Reshaping a minibinder for EutP

The starting design is a helical minibinder of 78 residues that sits with its first two helices against the ethanolamine utilization protein EutP. All structures and binding effects described here are model predictions, and experiments might show something different.

The target sequence: MKTLLLIGRTGSGKTTLTQVLNKECVQYKKTQAVEVCENIIDTPGEYIENRAYYKALIVSSVEADIIAFIQDCTEEESLFPPEFAGAFQKTVIGIITKIDLCKCENSIKRAQKLLEVAGAKKIFKISSTENSGIDEIKKYIQ

The starting design: MELIFAMLSQLWDSIKKAEKLNEKGNKKKLRKLRKLRRKLRKLARDYGLDPDNSEENEKRFMRKIRRKMREFMRIVKQ

This is the structural model for those sequences.
Amino acid sequence: MKTLLLIGRTGSGKTTLTQVLNKECVQYKKTQAVEVCENIIDTPGEYIENRAYYKALIVSSVEADIIAFIQDCTEEESLFPPEFAGAFQKTVIGIITKIDLCKCENSIKRAQKLLEVAGAKKIFKISSTENSGIDEIKKYIQ
Amino acid sequence: MELIFAMLSQLWDSIKKAEKLNEKGNKKKLRKLRKLRRKLRKLARDYGLDPDNSEENEKRFMRKIRRKMREFMRIVKQ
Repeated sequence: MKTLLLIGRTGSGKTTLTQVLNKECVQYKKTQAVEVCENIIDTPGEYIENRAYYKALIVSSVEADIIAFIQDCTEEESLFPPEFAGAFQKTVIGIITKIDLCKCENSIKRAQKLLEVAGAKKIFKISSTENSGIDEIKKYIQ
Repeated sequence: MELIFAMLSQLWDSIKKAEKLNEKGNKKKLRKLRKLRRKLRKLARDYGLDPDNSEENEKRFMRKIRRKMREFMRIVKQ
């Protein structure tokens, strides 16, 4: 099971996604009698919101196998600099959150473009409150 | 910063591989490897949060990482 580091602003749905993914990790441990559960590393939202913490983000990725940039589909701007993914020297994916709150495809397309400009390779679309799209992420980090 | 990240990543991966190899073997060595990985995690966190970006501070952290590399080599040779 791969370790996933989540990077996203405060309020992007990052903590909710962490809780959903960790809940599934606990179920997996019980089934296999394995004590490993902390495969999801949540970073403080302020780390991407303040350039002074970018070094901390990059160094935190040392323990991770995959980096995920979290973009709220209701946000029109990205906090991720262009090609920020290149700083991590790890596979970087994108996750668009809160798709249940987006009323048109243009918001989702905008979020996808922002993540692509930041250098994310594979982009997932989810709603944690509707439990939509979560299984695809679980399969990818399997 | 790129060199330090590469050194941290390489050492982290090496320790994890060694832990895996010793998972059902030498429990004393496994315990030492796990303790070293925790020390490395702390060192990485200290570096990442340190606001000092001077060349002198970079050299200081490089020396700390090299000491952890030597400790790793001593453990795996036991």

On the binder's first helix, F5, L8 and W12 gather around target V62. On the second, R41 forms a salt bridge with target E63, while the end of that helix and the following loop meet target Y53, K55, A56 and V59. Each mutant is compared with the parent sequence, meaning the best design so far.

What happens with G48W and N53Q? Binder G48 makes a backbone-to-backbone hydrogen bond with target A56, and N53 hydrogen bonds to target K55. The mutant ranks worse and has no reliable placement on EutP. Glycine lets two backbones approach closely, so tryptophan may be too bulky here, though N53Q could also contribute.

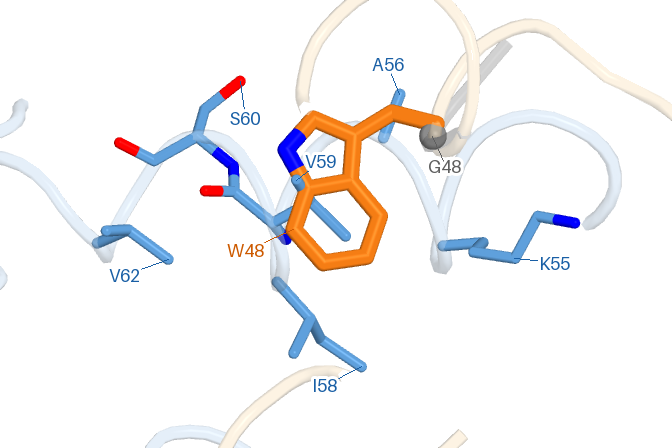
G48W is overlaid on the parent's pose near target K55, A56 and V59, with the old side chain gray, the new one orange and target residues blue. Dashes in these pictures mark polar contacts in a single prediction; only those that persist from model to model count as bonds in the text.

How does the binder fare with W12K and G48Q? Its W12 lies against target V62 and E63, and G48 meets target A56. The predicted effect is negative, and the binding geometry becomes uncertain. Lysine could in principle pair with E63, but it lacks the broad ring that covers V62, and glutamine may crowd the backbone contact.

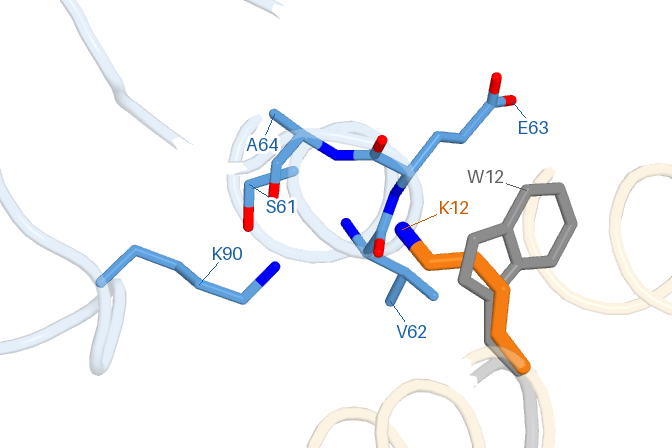
W12K is shown on the parent's pose beside target V62, E63 and K90.

What about F5Q, W12N and G48W together? Binder F5 nestles among target I58, V62, F88 and Q89, W12 also covers V62, and G48 bonds to target A56. This combination scores below the parent sequence. No dependable complex emerges, perhaps because two aromatic contacts turn polar, although the three effects cannot be separated.

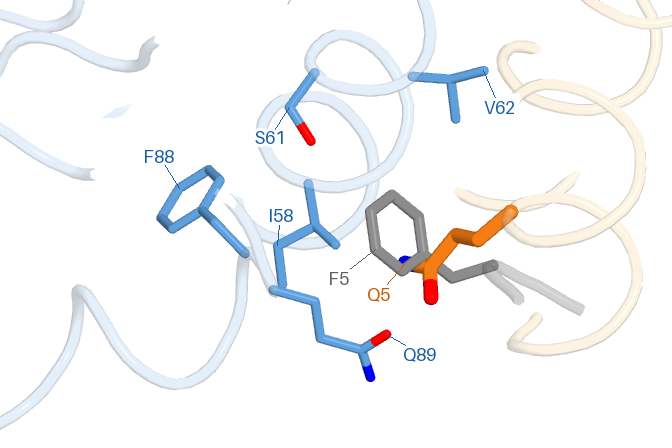
F5Q is superimposed on the parent's pose among target I58, V62, F88 and Q89.

Where do F5E and S9A leave the design? Binder F5 occupies that largely hydrophobic patch, while S9 only grazes target V62. The mutant ranks lower, with no trustworthy picture of its contacts. Burying a carboxylate among nonpolar side chains is usually costly, which makes F5E the likelier cause.

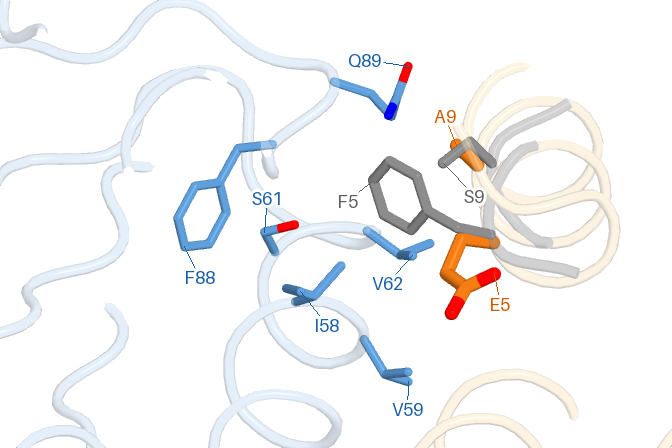
F5E and S9A appear with target I58, V59, V62 and F88.

What does F5K do alone, replacing the same ring beside target I58 and F88? Its predicted effect is negative, and the binder's position is left unresolved. This time the change is isolated. Since glutamine, glutamate and lysine all appear in lower-ranked mutants, the site probably prefers a hydrophobic side chain.

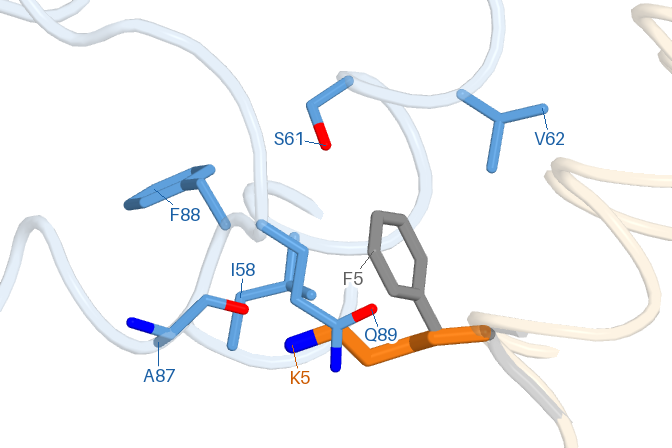
F5K is laid onto the parent's pose near target I58, V62 and F88.

How does R41P, at the arginine that pairs with target E63, affect the binder? It scores below the parent sequence, without a clear docking arrangement. Proline removes the positive charge and cannot donate the backbone hydrogen bond a helix needs, so either a lost salt bridge or a distorted second helix could be responsible.

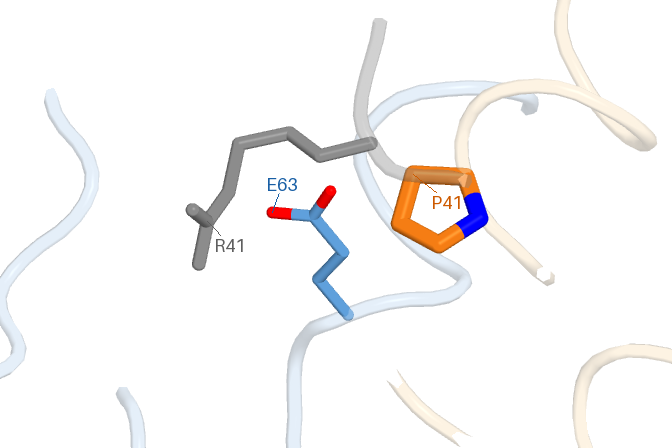
R41P is shown with target E63.

And R41A with L49V? Binder R41 supplies that salt bridge, and L49 rests on target Y53 and A56. The pair ranks worse, and its contacts cannot be assigned reliably. Alanine suits a helix, so the missing charge is a plausible cause, but so is the shorter reach of valine.

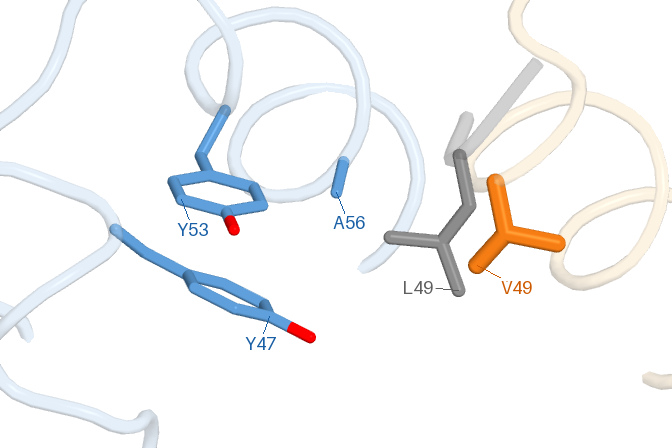
L49V is drawn beside target Y47, Y53 and A56.

What follows from L8I, G48V and D50W? Binder L8 touches target V62, while G48 and D50 use their backbones to bond to target A56 and K55, respectively. The predicted effect is negative, with no settled binding mode. Valine branches right beside the backbone and may obstruct the approach to A56, though either other mutation could matter too.

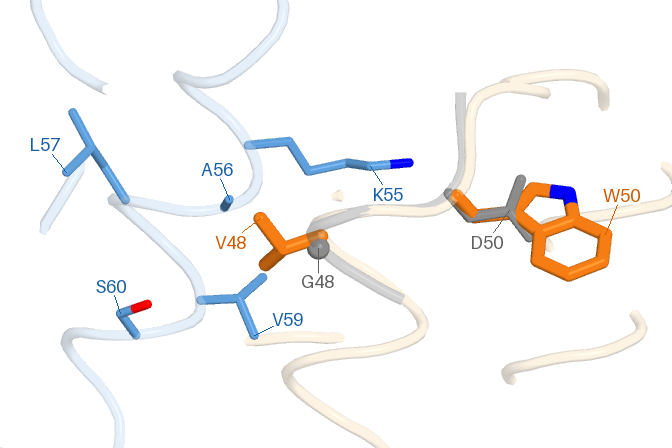
G48V and D50W are overlaid on the parent's pose near target K55, A56 and V59.

How do W12K, Y47E and D50E work together? Binder W12 covers target V62 and E63, binder Y47 leans on target K55 and V59, and both Y47 and D50 make backbone hydrogen bonds to K55. The mutant ranks lower and cannot be placed with confidence. Any attraction between the new glutamates and K55 apparently fails to offset losing two aromatic rings.

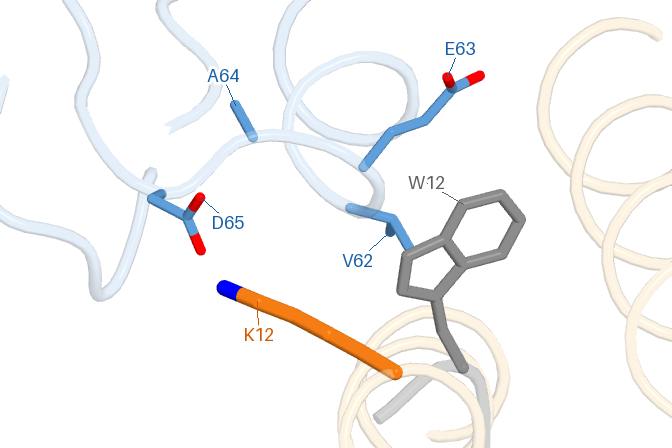
W12K is superimposed on the parent's pose beside target V62, E63 and D65.

What comes of R41N, A44M and Y47D, all on the second helix? Binder R41 pairs with target E63, A44 brushes target V59, and Y47 lies against K55 and V59. This mutant scores below the parent sequence. Its interface is uncertain, and the lost positive charge, added bulk and missing ring are all possible reasons.

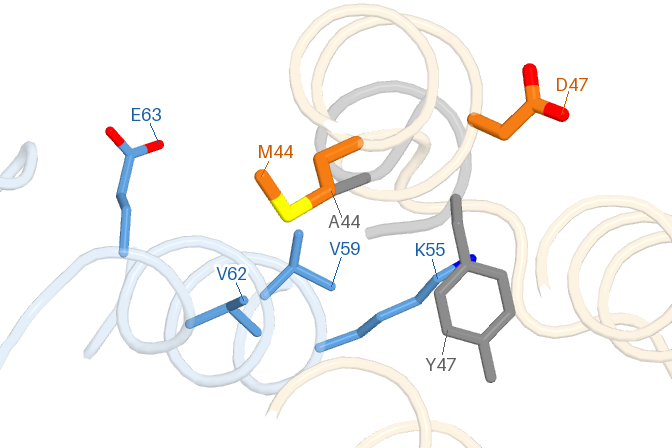
Y47D and A44M appear with target K55, V59, V62 and E63.

Does S9T matter, given that the serine only skims target V62? The ranking stays about the same, and the parent sequence is kept. Threonine makes glancing contact with target V62 and K90, suggesting an edge position with room for a methyl group but little to gain from it.

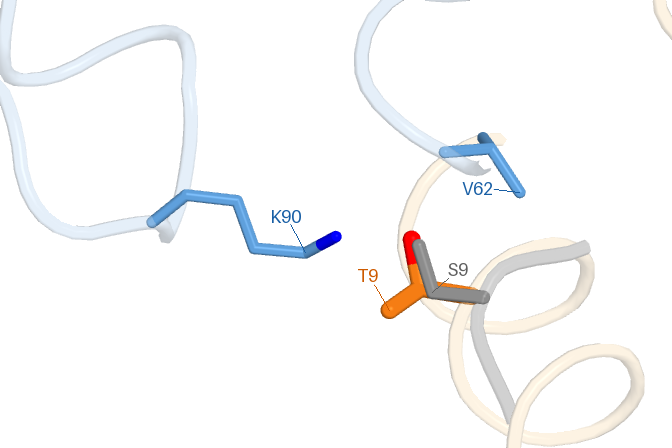
S9T is shown near target V62 and K90.

What about R34L, at a second-helix arginine with no consistent target contact? It ranks better and becomes the new parent sequence. The leucine has no consistent contact in this mutant either. Elsewhere, binder L49 gains contact with target Y47, while the binder's own Y47 loses contact with target V59. Leucine may subtly change how the helix sits, but the contacts do not clearly explain the gain.

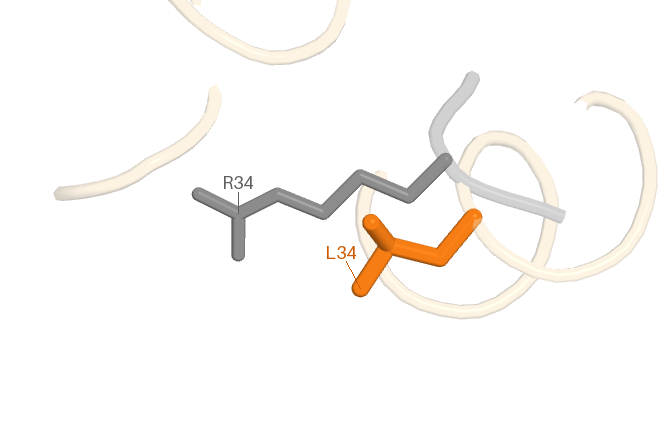
R34L is shown with no target residue close enough to draw.

On this new parent sequence, what does G48Q alone do to the glycine bonded to target A56? The predicted effect is strongly negative, and no convincing bound arrangement remains. That isolates position 48 as sensitive. A side chain may not fit there, or the end of the helix may need backbone angles that glycine adopts most easily.

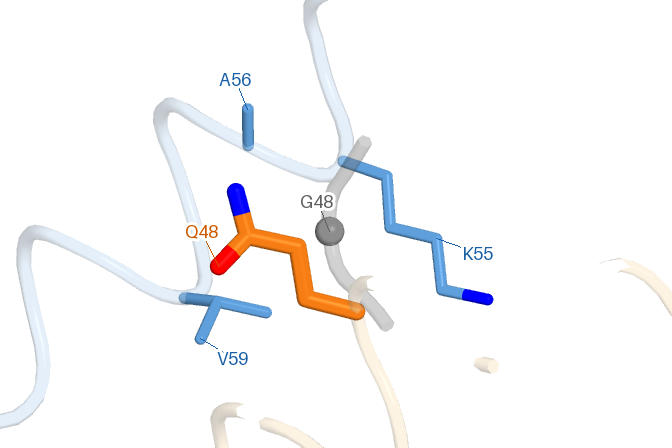
G48Q is drawn with target K55, A56 and V59.

How do the smaller changes G48A and D50S compare? The original residues make backbone hydrogen bonds to target A56 and K55. The mutant scores far below the parent sequence, again with its placement in doubt. D50S may share the blame, but the result fits the idea that even a methyl group is unwelcome at position 48.

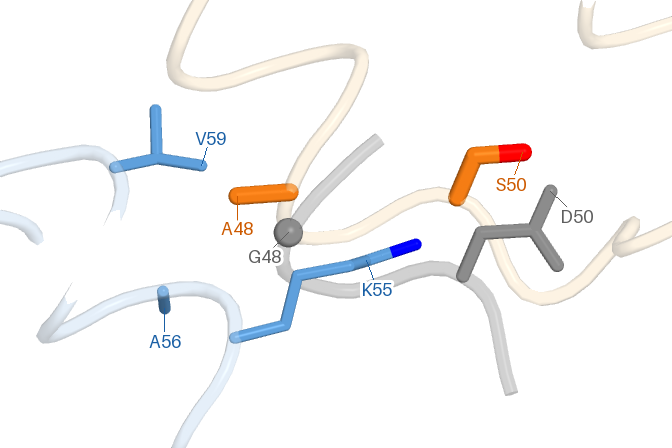
G48A and D50S appear beside target K55, A56 and V59.

What happens with Y47F, where the binder's tyrosine rests on target K55 and bonds to it through the backbone? The predicted effect is roughly neutral, so the mutation is not carried forward. Phenylalanine keeps both interactions and also touches target V59. The hydroxyl group therefore seems dispensable.

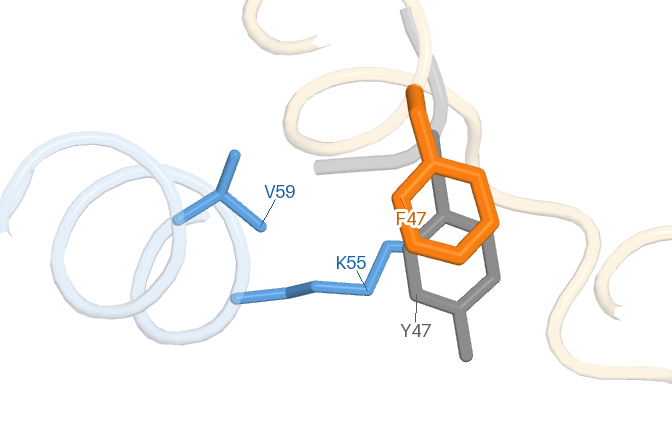
Y47F is shown with target K55 and V59.

Where do K27L, R45M and M73E take the design? In the parent sequence, R45 forms a salt bridge with target E63, while K27 and M73 have no persistent target contact. The mutant ranks far higher, and all three mutations are kept.

Binder M45 now lies against target Y47, L27 lightly touches target Q32, A33 and V34, and E73 on the third helix has no regular partner on EutP. Elsewhere, binder F5 reaches target V59, and K16 gains a hydrogen bond to the backbone of target E63 and a salt bridge with D65. Binder R41 stops packing against E63. A broader interface may explain the gain, but no single mutation can be credited.

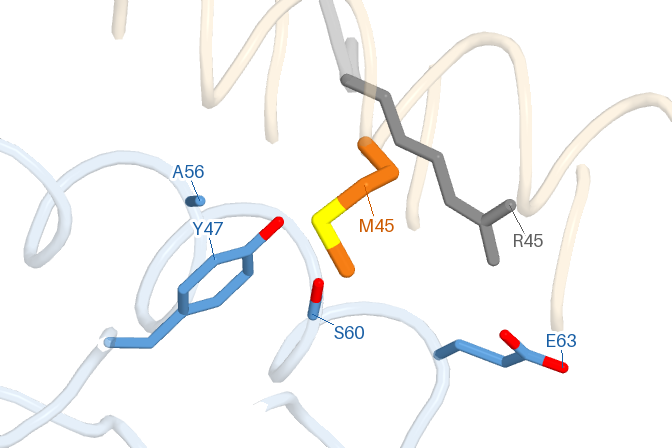
R45M is drawn among target Y47, A56, S60 and E63.

What do L11A and L49E do? Binder L11 has no lasting target contact, whereas L49 sits against target Y47, Y53 and A56. This mutant scores above the parent sequence and replaces it. E49 still lies against both target tyrosines and hydrogen bonds to Y47, though it no longer touches A56, and A11 stays out of the interface. Binder M45 loses its contact with target Y47, and N53 loses its bond to target K55. Glutamate may suit this spot because its carbon stem can pack while its tip accepts a hydrogen bond, but L11A could contribute as well.

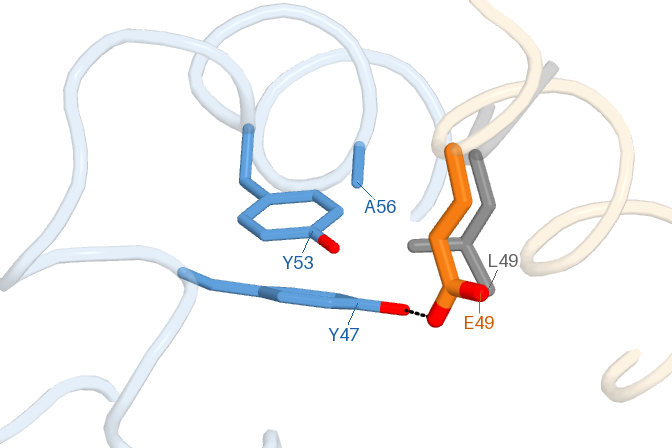
L49E is shown with target Y47, Y53 and A56.

That mutant is the best design overall. It carries L11A, K27L, R34L, R45M, L49E and M73E, ranks far better than the start, and has a confidently predicted interface.

The final sequence: MELIFAMLSQAWDSIKKAEKLNEKGNLKKLRKLLKLRRKLRKLAMDYGEDPDNSEENEKRFMRKIRRKMREFERIVKQ

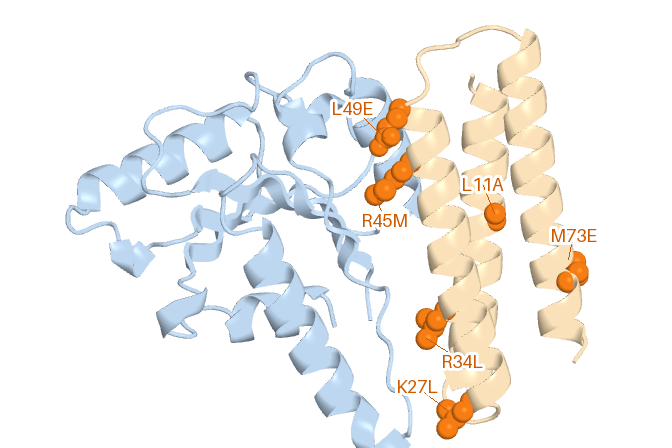
The final complex has the target in pale blue and the binder in pale orange, with side chains that differ from the start as orange spheres.

So what does EutP want from a binder? The predictions favor a hydrophobic side chain at position 5, where the final phenylalanine meets target I58 and V59, and glycine at 48. They also support aromatic rings at 12, against target V62 and E63, and at 47, where tyrosine or phenylalanine lies on target K55 and V59, although those rings are only ever removed alongside other mutations. The backbones of binder residues 47 and 50 hold K55, and glutamate at 49 fits beside target Y47 and Y53.

Around this center, the final model places positive side chains opposite the target's acids. Binder K16 pairs with target D65, R37 and R41 with E63, and R38 and R41 with E38. Binder L27 and R31 extend the interface to target A33, and L34 now rests against target E38, though most of these contacts are not tested individually. The predictions argue against charge at position 5, proline at 41, replacing the glycine at 48, and trading the interface's aromatic rings for polar side chains.